# Varying a nanobody against a glucose-subfamily PTS IIA subunit

The target is the IIA subunit of a glucose-subfamily phosphotransferase system (PTS) from Bacillaceae.

Target sequence: MFKLFQKKPKEERIFAPVRGQVVAIEEVPDPTFSEKMMGDGIAVKPTEGLLVAPFDGEVVQVFPTKHAIGLRGASGLELLIHIGLETVTLNGEGFETAVKAGDKVKKGDTLITFDLEWIQEKAADSITSIVVTNGEAVHLDKKTSLDAVPGETVVMTAQL

Starting nanobody: EVQLVESGGGLVEAGGSLRLSCVASGLDISYFNMAWFRQVPGQEREFVSHIRSRDGSTYYADSVKGRFTISRDNAKNAMYLQMNELKPDDTAVYYCAAKPRDLGYTEDENGYFFWGQGTQVTVSS

Structure prediction before any mutation:
């Protein structure tokens, strides 16, 4: 059973989970993210309502209102993807999940679909934050100021 | 780095009072839902109280309702737990915890992202 004893990689590529313009996390209009209280990362201004897995890994948590998801990669890297701002107040309206905690996922697998126009109308912002939550000893190479294709565009590389 | 530091624990006789403090650094508590949990060695952490960021509303476990008061002072980046009418059953290590306001609130310890080191409260009978 070779796969049972595979070594954890020391590097993990993080692909865009959503289509849109990649911006620096500092541009998010919420200090929780822009001041990196939850960790270092990037954000995407989404142009469509599809969130896909940014790497091969495991779903750690889907938040009850389905606007945020926690993932773990093969390296042990943990990622929080938070769709929009103040989107918890929508109480799950406009969000549908395709996964649950414990599920294994491959890069590009659908995680969440969301009604982008509804979020833009009812929430504070649709900007989507992608942050490394266990990255105290992690170096992140980040790529911003580009248009991302979900599951194809590398937006960060973490070196553990 | 986020740090939550509890203080104010100690030994107190039954019927007495203590005030716990939790001071945060590396985060602004005005953007976080804050909570107190407690733990007796060998047991799971037990929810004590929660205070929400958005409206300051509070919630208490039934075992402490009416005796404990949670509060926050955003200017000092601190949360407090006033504990009155203490009972031997209140003996535990008390932890403060935080989660982002936009991720909701919960009595479940697994829903919190940041934890303090704990402060011991011992109530003698």
């Amino acid at each position: 059973m070779f796969k049972l004893f595979q070594k954890k990689p020391k590097e993990e590529r993080i692909f865009a989970p959503v289509r849109g313009q990649v911006v620096a996390i500092e541009e998010v209009p919420d200090p929780t993210f822009s001041e990196k209280m939850m960790g270092d990362g990037i954000a995407v201004k989404p142009t469509e309502g599809l969130l896909v897995a940014p790497f091969d890994g495991e779903v750690v948590q889907v938040f009850p209102t389905k606007h945020a998801i926690g993932l773990r990669g093969a390296s042990g890297l943990e990622l929080l993807i938070h769709i929009g701002l103040e989107t918890v107040t929508l109480n799950g309206e406009g969000f549908e999940t395709a996964v649950k905690a414990g599920d294994k996922v491959k890069k590009g697998d659908t995680l969440i679909t969301f009604d982008l126009e509804w979020i833009q109308e009812k929430a504070a912002d649709s900007i989507t934050s992608i942050v490394v939550t266990n990255g105290e000893a992690v170096h992140l190479d980040k790529k911003t100021s580009l248009d991302a294709v979900p599951g194809e565009t590398v937006v960060m590389t973490a070196q553990l | 780095e986020v740090q939550l530091v509890e203080s104010g624990g100690g030994l107190v006789e039954a019927g007495g009072s203590l005030r716990l403090s939790c001071v945060a650094s590396g985060l602004d508590i005005s953007y976080f839902n804050m909570a107190w949990f407690r733990q007796v060695p060998g047991q799971e952490r037990e929810f004590v109280s929660h205070i929400r960021s958005r409206d300051g509303s509070t919630y208490y476990a039934d075992s402490v309702k009416g005796r404990f008061t949670i509060s926050r002072d955003n200017a000092k980046n601190a949360m407090y737990l006033q504990m009155n009418e203490l009972k031997p059953d209140d003996t535990a290590v008390y932890y403060c915890a935080a989660k982002p306001r936009d991720l909701g609130y919960t009595e479940d310890e697994n829903g919190y992202f940041f934890w303090g080191q704990g402060t011991q409260v011992t109530v003698s009978s």

The site combined the target's hydrophobic Pro31, Met37, Met38, Phe63 and Val88 with its polar His67, His82 and Glu86. The binder approached through its CDR1 and CDR3 loops. Nothing was made or assayed: all structures and binding effects here were computed.

Residues are numbered sequentially, without an antibody scheme. Mutations always belong to the binder, and the parent sequence is the best design up to that point.

## 1. Leu27 to Val, Asp28 to His, Asp102 to Ser

With these three mutations, predicted affinity fell sharply. In the parent, CDR1's Leu27 rested on target Met37, which Asp28 only grazed. CDR3's Asp102 hydrogen-bonded to the target's His67, His82 and Glu86–Val88 backbone. The mutant could not be placed reliably. Disrupting that network is a plausible cause, but the mutations' effects cannot be separated.

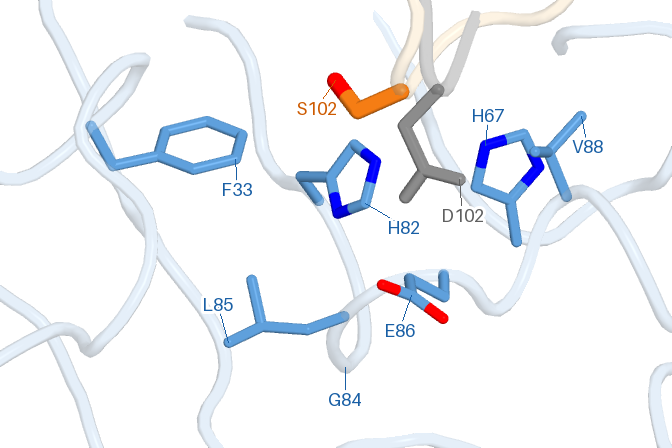
Asp102 to Ser near target His67, His82 and Glu86, with the old side chain gray, the new one orange and target residues blue. The close-ups each come from a single predicted structure, whose polar contacts are dashed; only those that persist from model to model count as bonds in the text.

## 2. Asp28 to Trp

The prediction was that Asp28 to Trp greatly weakened binding. No dependable binding mode remained, although the aspartate had only brushed target Met37. So faint a contact does not explain the loss; the bulky indole may have disturbed CDR1.

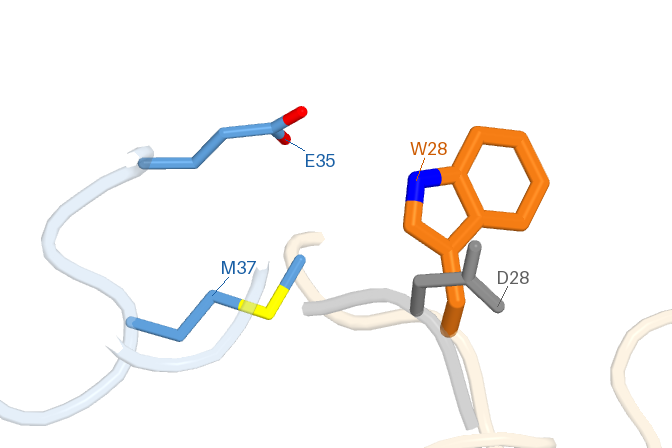
Asp28 to Trp beside target Glu35 and Met37.

## 3. Gly26 to Ile

Gly26 to Ile, in CDR1, disfavored binding in the model. Glycine had marginal contact with target Met37, and isoleucine made no lasting contact. Glycine permits backbone angles that branched residues resist, so the cost may have lain in loop shape.

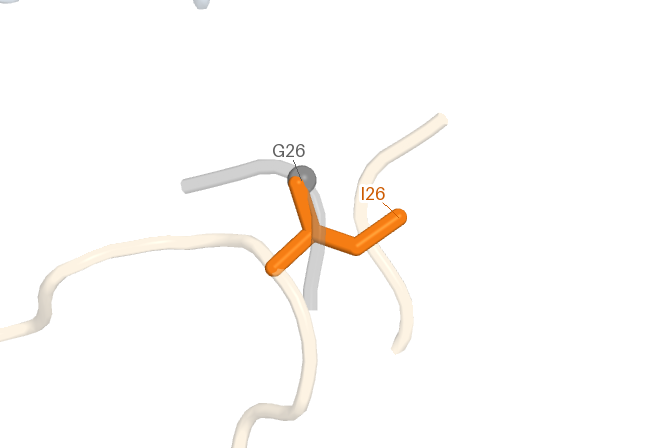
Gly26 to Ile, with no target residue near enough to draw.

## 4. Leu27 to Thr

For the Leu27 to Thr mutant, predicted binding deteriorated. Threonine still lay against target Met37, and binder Asp102 gained a backbone hydrogen bond to target His82. However, binder Phe32 and Phe114 left target Met38, and binder Phe113 left target Phe63. Leucine's larger nonpolar side chain may have helped position these aromatic rings.

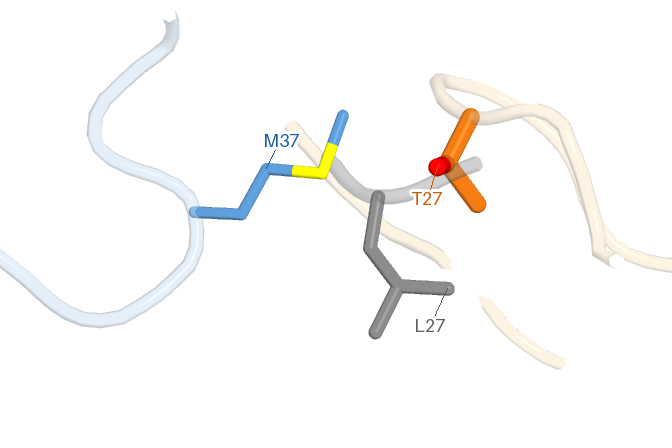
Leu27 to Thr next to target Met37.

## 5. Tyr31 to Val, Phe32 to Arg, Leu103 to Ile

When these mutations were combined, computed affinity dropped steeply. Binder Tyr31 had covered target Pro31, binder Phe32 had met Met37 and Met38, and binder Leu103 had pressed against Phe63 and His82. No credible complex emerged. Removing two rings and bringing charge to a greasy surface probably hurt, though no single mutation can be blamed.

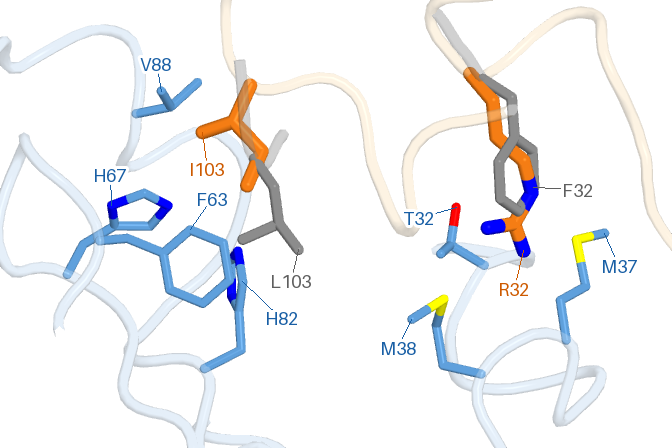
Leu103 to Ile and Phe32 to Arg, laid onto the parent's pose near target Met37, Met38, Phe63 and His82.

## 6. Arg52 to Ser

Arg52 to Ser was expected to strengthen binding, and this mutant became the parent sequence. Neither residue at this CDR2 position touched the target consistently, but binder Phe113 gained contact with target Thr133. The benefit was presumably indirect, perhaps because removing a long, charged side chain let CDR3 settle.

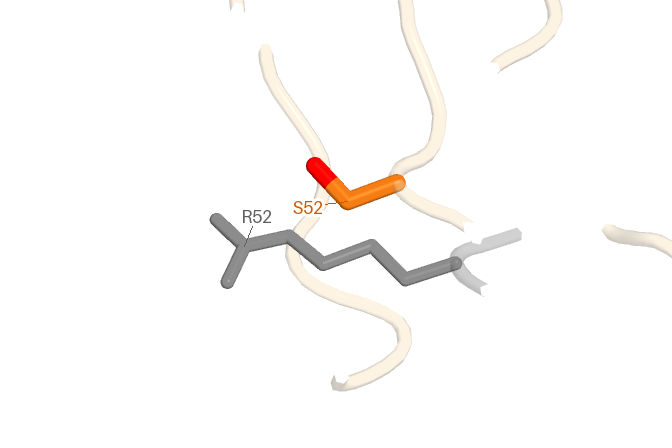
Arg52 to Ser, with no target residue within drawing range.

## 7. Asp102 to Gly

Within CDR3, Asp102 to Gly strongly disfavored predicted binding. Aspartate had nestled against the target's His82, Glu86 and Val88, hydrogen-bonding to His67 and the Glu86 backbone. With glycine, the binder found no reliable position. This suggests that the side chain anchored the loop, since a carboxylate suits a pocket of histidines and backbone amides.

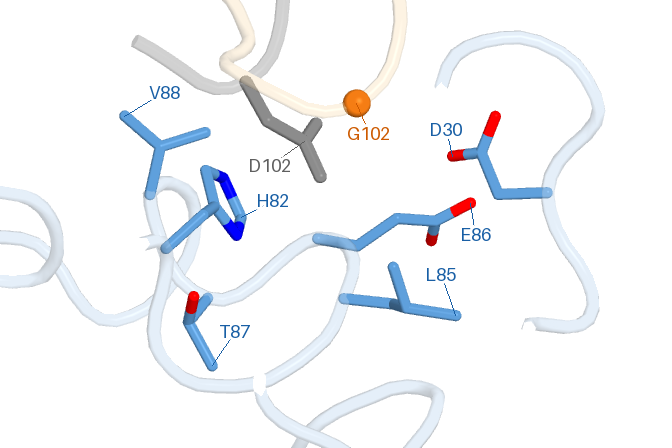
Asp102 to Gly among target His82, Glu86, Thr87 and Val88.

## 8. Asn110 to Arg

For the Asn110 to Arg mutant, modelled binding was about unchanged, so the parent was kept. The CDR3 asparagine had skimmed target Val60 and Gln61, and arginine added only a light touch on Ala101. This peripheral position apparently had room for a longer side chain.

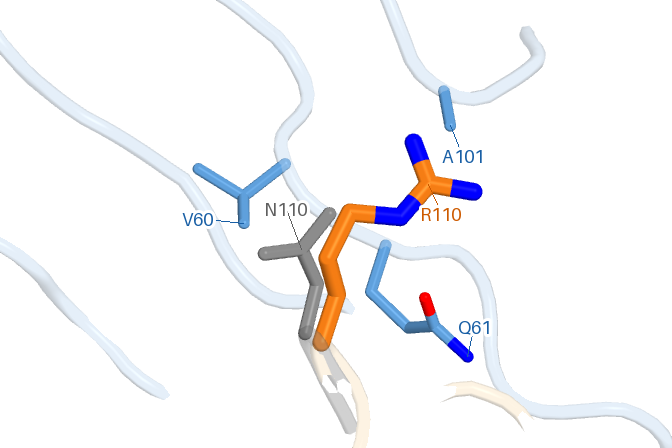
Asn110 to Arg near target Val60, Gln61 and Ala101.

## 9. Lys99 to Leu, Thr106 to Tyr, Phe113 to Arg

These CDR3 mutations together lowered predicted affinity greatly. Binder Phe113 had packed against the target's Met38, Phe63, Leu80 and Thr133, whereas arginine merely grazed Thr133. Leu99 lost lysine's faint contact with target Phe63, and Tyr106 leaned on target Pro64.

A new salt bridge from binder Arg54 to target Glu86 did not rescue the mutant. Vacating the hydrophobic patch looked costly, but that mutation was not isolated.

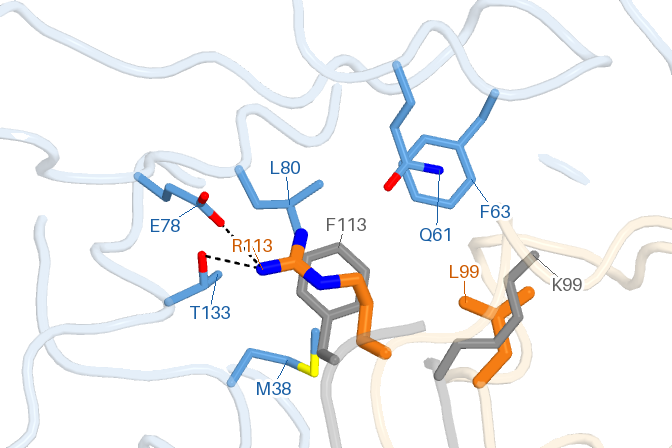
Phe113 to Arg and Lys99 to Leu near target Met38, Phe63, Leu80 and Thr133.

## 10. Tyr31 to Ser

The model indicated that Tyr31 to Ser weakened binding considerably. Tyrosine had spanned target Pro31 and Met37, and serine held neither. Binder Phe32, Leu103 and Phe113 also lost some packing, although binder Asp108 gained a hydrogen bond to target Gln61. Aromatic rings stack well on proline, and this one probably steadied the wider interface.

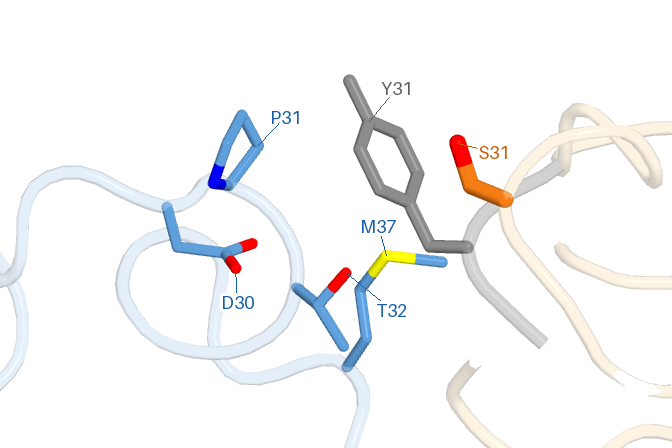
Tyr31 to Ser facing target Pro31 and Met37.

## 11. Thr106 to Tyr

Thr106 to Tyr, on its own, heavily disfavored computed binding. Threonine had lightly touched target Gln61 and Pro64, while tyrosine packed against Pro64. The contacts do not explain the decline, though a rigid ring may have strained CDR3. This mutation could thus have contributed to mutant 9's loss.

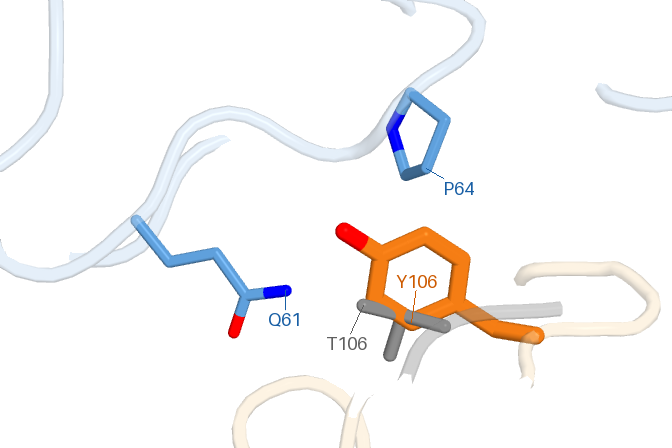
Thr106 to Tyr beside target Gln61 and Pro64.

## 12. Lys99 to Gln

For the Lys99 to Gln mutant, predicted binding improved, making it the new parent. Both side chains only brushed target Phe63, and the gains lay elsewhere in CDR3. Asp102 formed a backbone hydrogen bond to target His82, Thr106 hydrogen-bonded to target Gln61, and Asn110 packed against target Val60. A neutral but still polar residue may have seated the loop better.

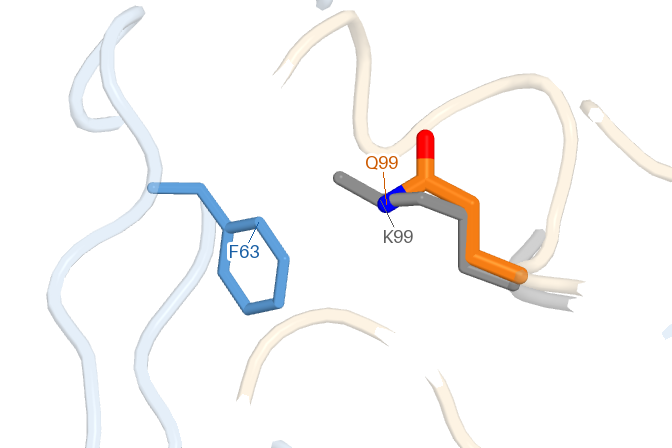
Lys99 to Gln near target Phe63.

## 13. Leu103 to Pro

With Leu103 changed to Pro, expected affinity plunged. Leucine had fitted against the target's Phe63, Leu80 and His82, and the mutant yielded no trustworthy pose. Proline has less reach and constrains the backbone, so it could have both emptied this spot and displaced the neighboring Asp102.

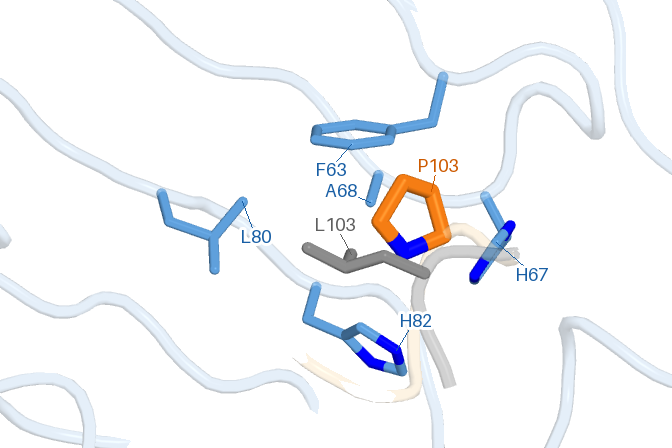
Leu103 to Pro, laid onto the parent's pose by target Phe63, Leu80 and His82.

## 14. Asp102 to Phe

The calculation suggested that Asp102 to Phe weakened binding, though less than glycine had in an earlier parent. Phenylalanine kept the backbone hydrogen bonds to target His67 and His82 and packed against target Thr32, Phe33, Met38, Leu80 and His82. It gave up aspartate's contacts with Glu86 and Val88, while binder Pro100 and Leu103 lost packing. Bulk apparently substituted only partly for the polar fit.

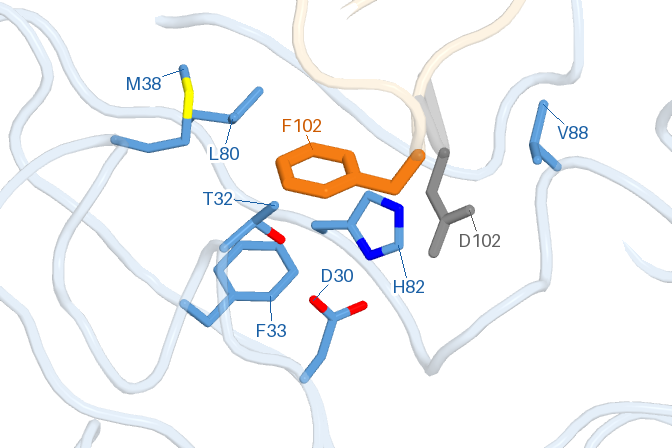
Asp102 to Phe among target Thr32, Phe33, Met38, Leu80 and His82.

## 15. Ser53 to Gly, Thr106 to Gln, Asn110 to Arg

Together, these mutations favored predicted binding and were carried forward. Gln106 preserved threonine's hydrogen bond to target Gln61 and its contact with Pro64, and also reached Phe63. Arg110 lay on target Val60 as asparagine had, and CDR2's position 53 remained out of steady contact. Some contacts were lost, including binder Asp102's backbone bond to target His82.

Glutamine's flexible reach is an appealing explanation, and Arg110 had been neutral in an earlier parent, but the credit belongs to the combination.

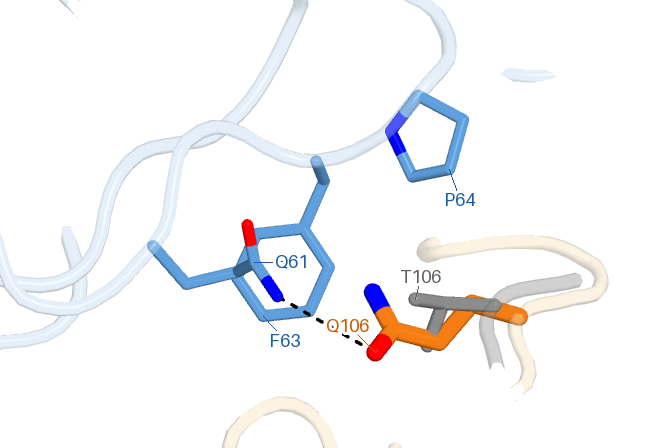
Thr106 to Gln against target Gln61, Phe63 and Pro64.

## 16. Phe32 to Glu, Arg54 to Phe, Phe113 to Trp

For this triple mutant, modelled binding deteriorated severely. Binder Glu32 hydrogen-bonded to target Thr32 but abandoned Met37 and Met38, and binder Tyr31 also lost Met37. Phe54 added target Glu86 and Val88 to arginine's Thr89 contact, while Trp113 kept phenylalanine's partners. Uncovering the methionines was a likely cost, though the mutations were not tried separately.

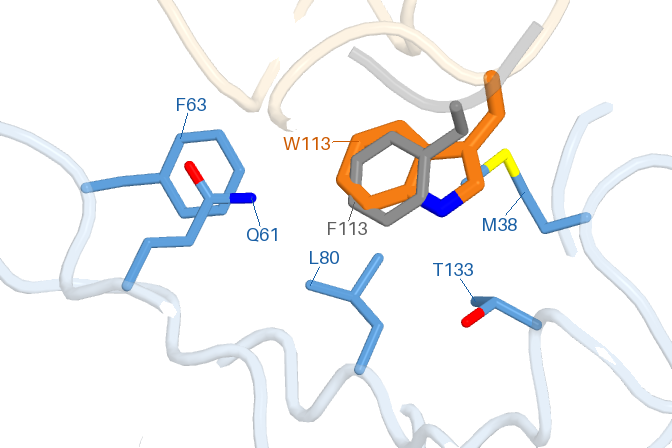
Phe113 to Trp against target Met38, Phe63, Leu80 and Thr133.

## What the predictions favor

The best design was mutant 15, predicted to bind far better than the start, with a confidently modelled interface. It carried Arg52 to Ser, Ser53 to Gly, Lys99 to Gln, Thr106 to Gln and Asn110 to Arg.

Final nanobody: EVQLVESGGGLVEAGGSLRLSCVASGLDISYFNMAWFRQVPGQEREFVSHISGRDGSTYYADSVKGRFTISRDNAKNAMYLQMNELKPDDTAVYYCAAQPRDLGYQEDERGYFFWGQGTQVTVSS

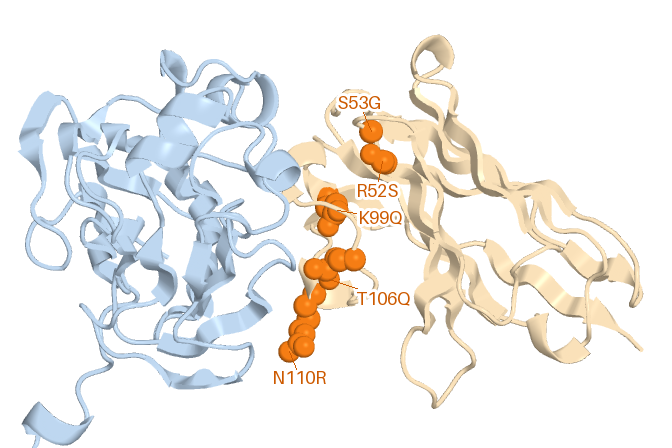
The final complex, with the target pale blue, the binder pale orange and side chains differing from the start as orange spheres.

The predictions favor aspartate at binder position 102, hydrogen-bonding to the target's histidines and the backbone around Glu86, with Leu103 beside it against target Phe63 and His82. They also favor hydrophobic cover: binder Tyr31 on target Pro31 and Met37, and binder Phe32, Pro100, Phe113 and Phe114 around target Met38. Of that group, only Tyr31 was varied alone.

Around this core, the predictions favor serine at binder position 52 and neutral, polar glutamine at 99. Glutamine at 106 suited target Gln61 as part of a combination, and arginine was tolerated at 110.

They argue against bulky residues at binder positions 26 and 28, threonine at 27, serine at 31, replacing Asp102, proline at 103 and tyrosine at 106. Charges at 32 or 113 are also suspect, although they appeared only alongside other mutations.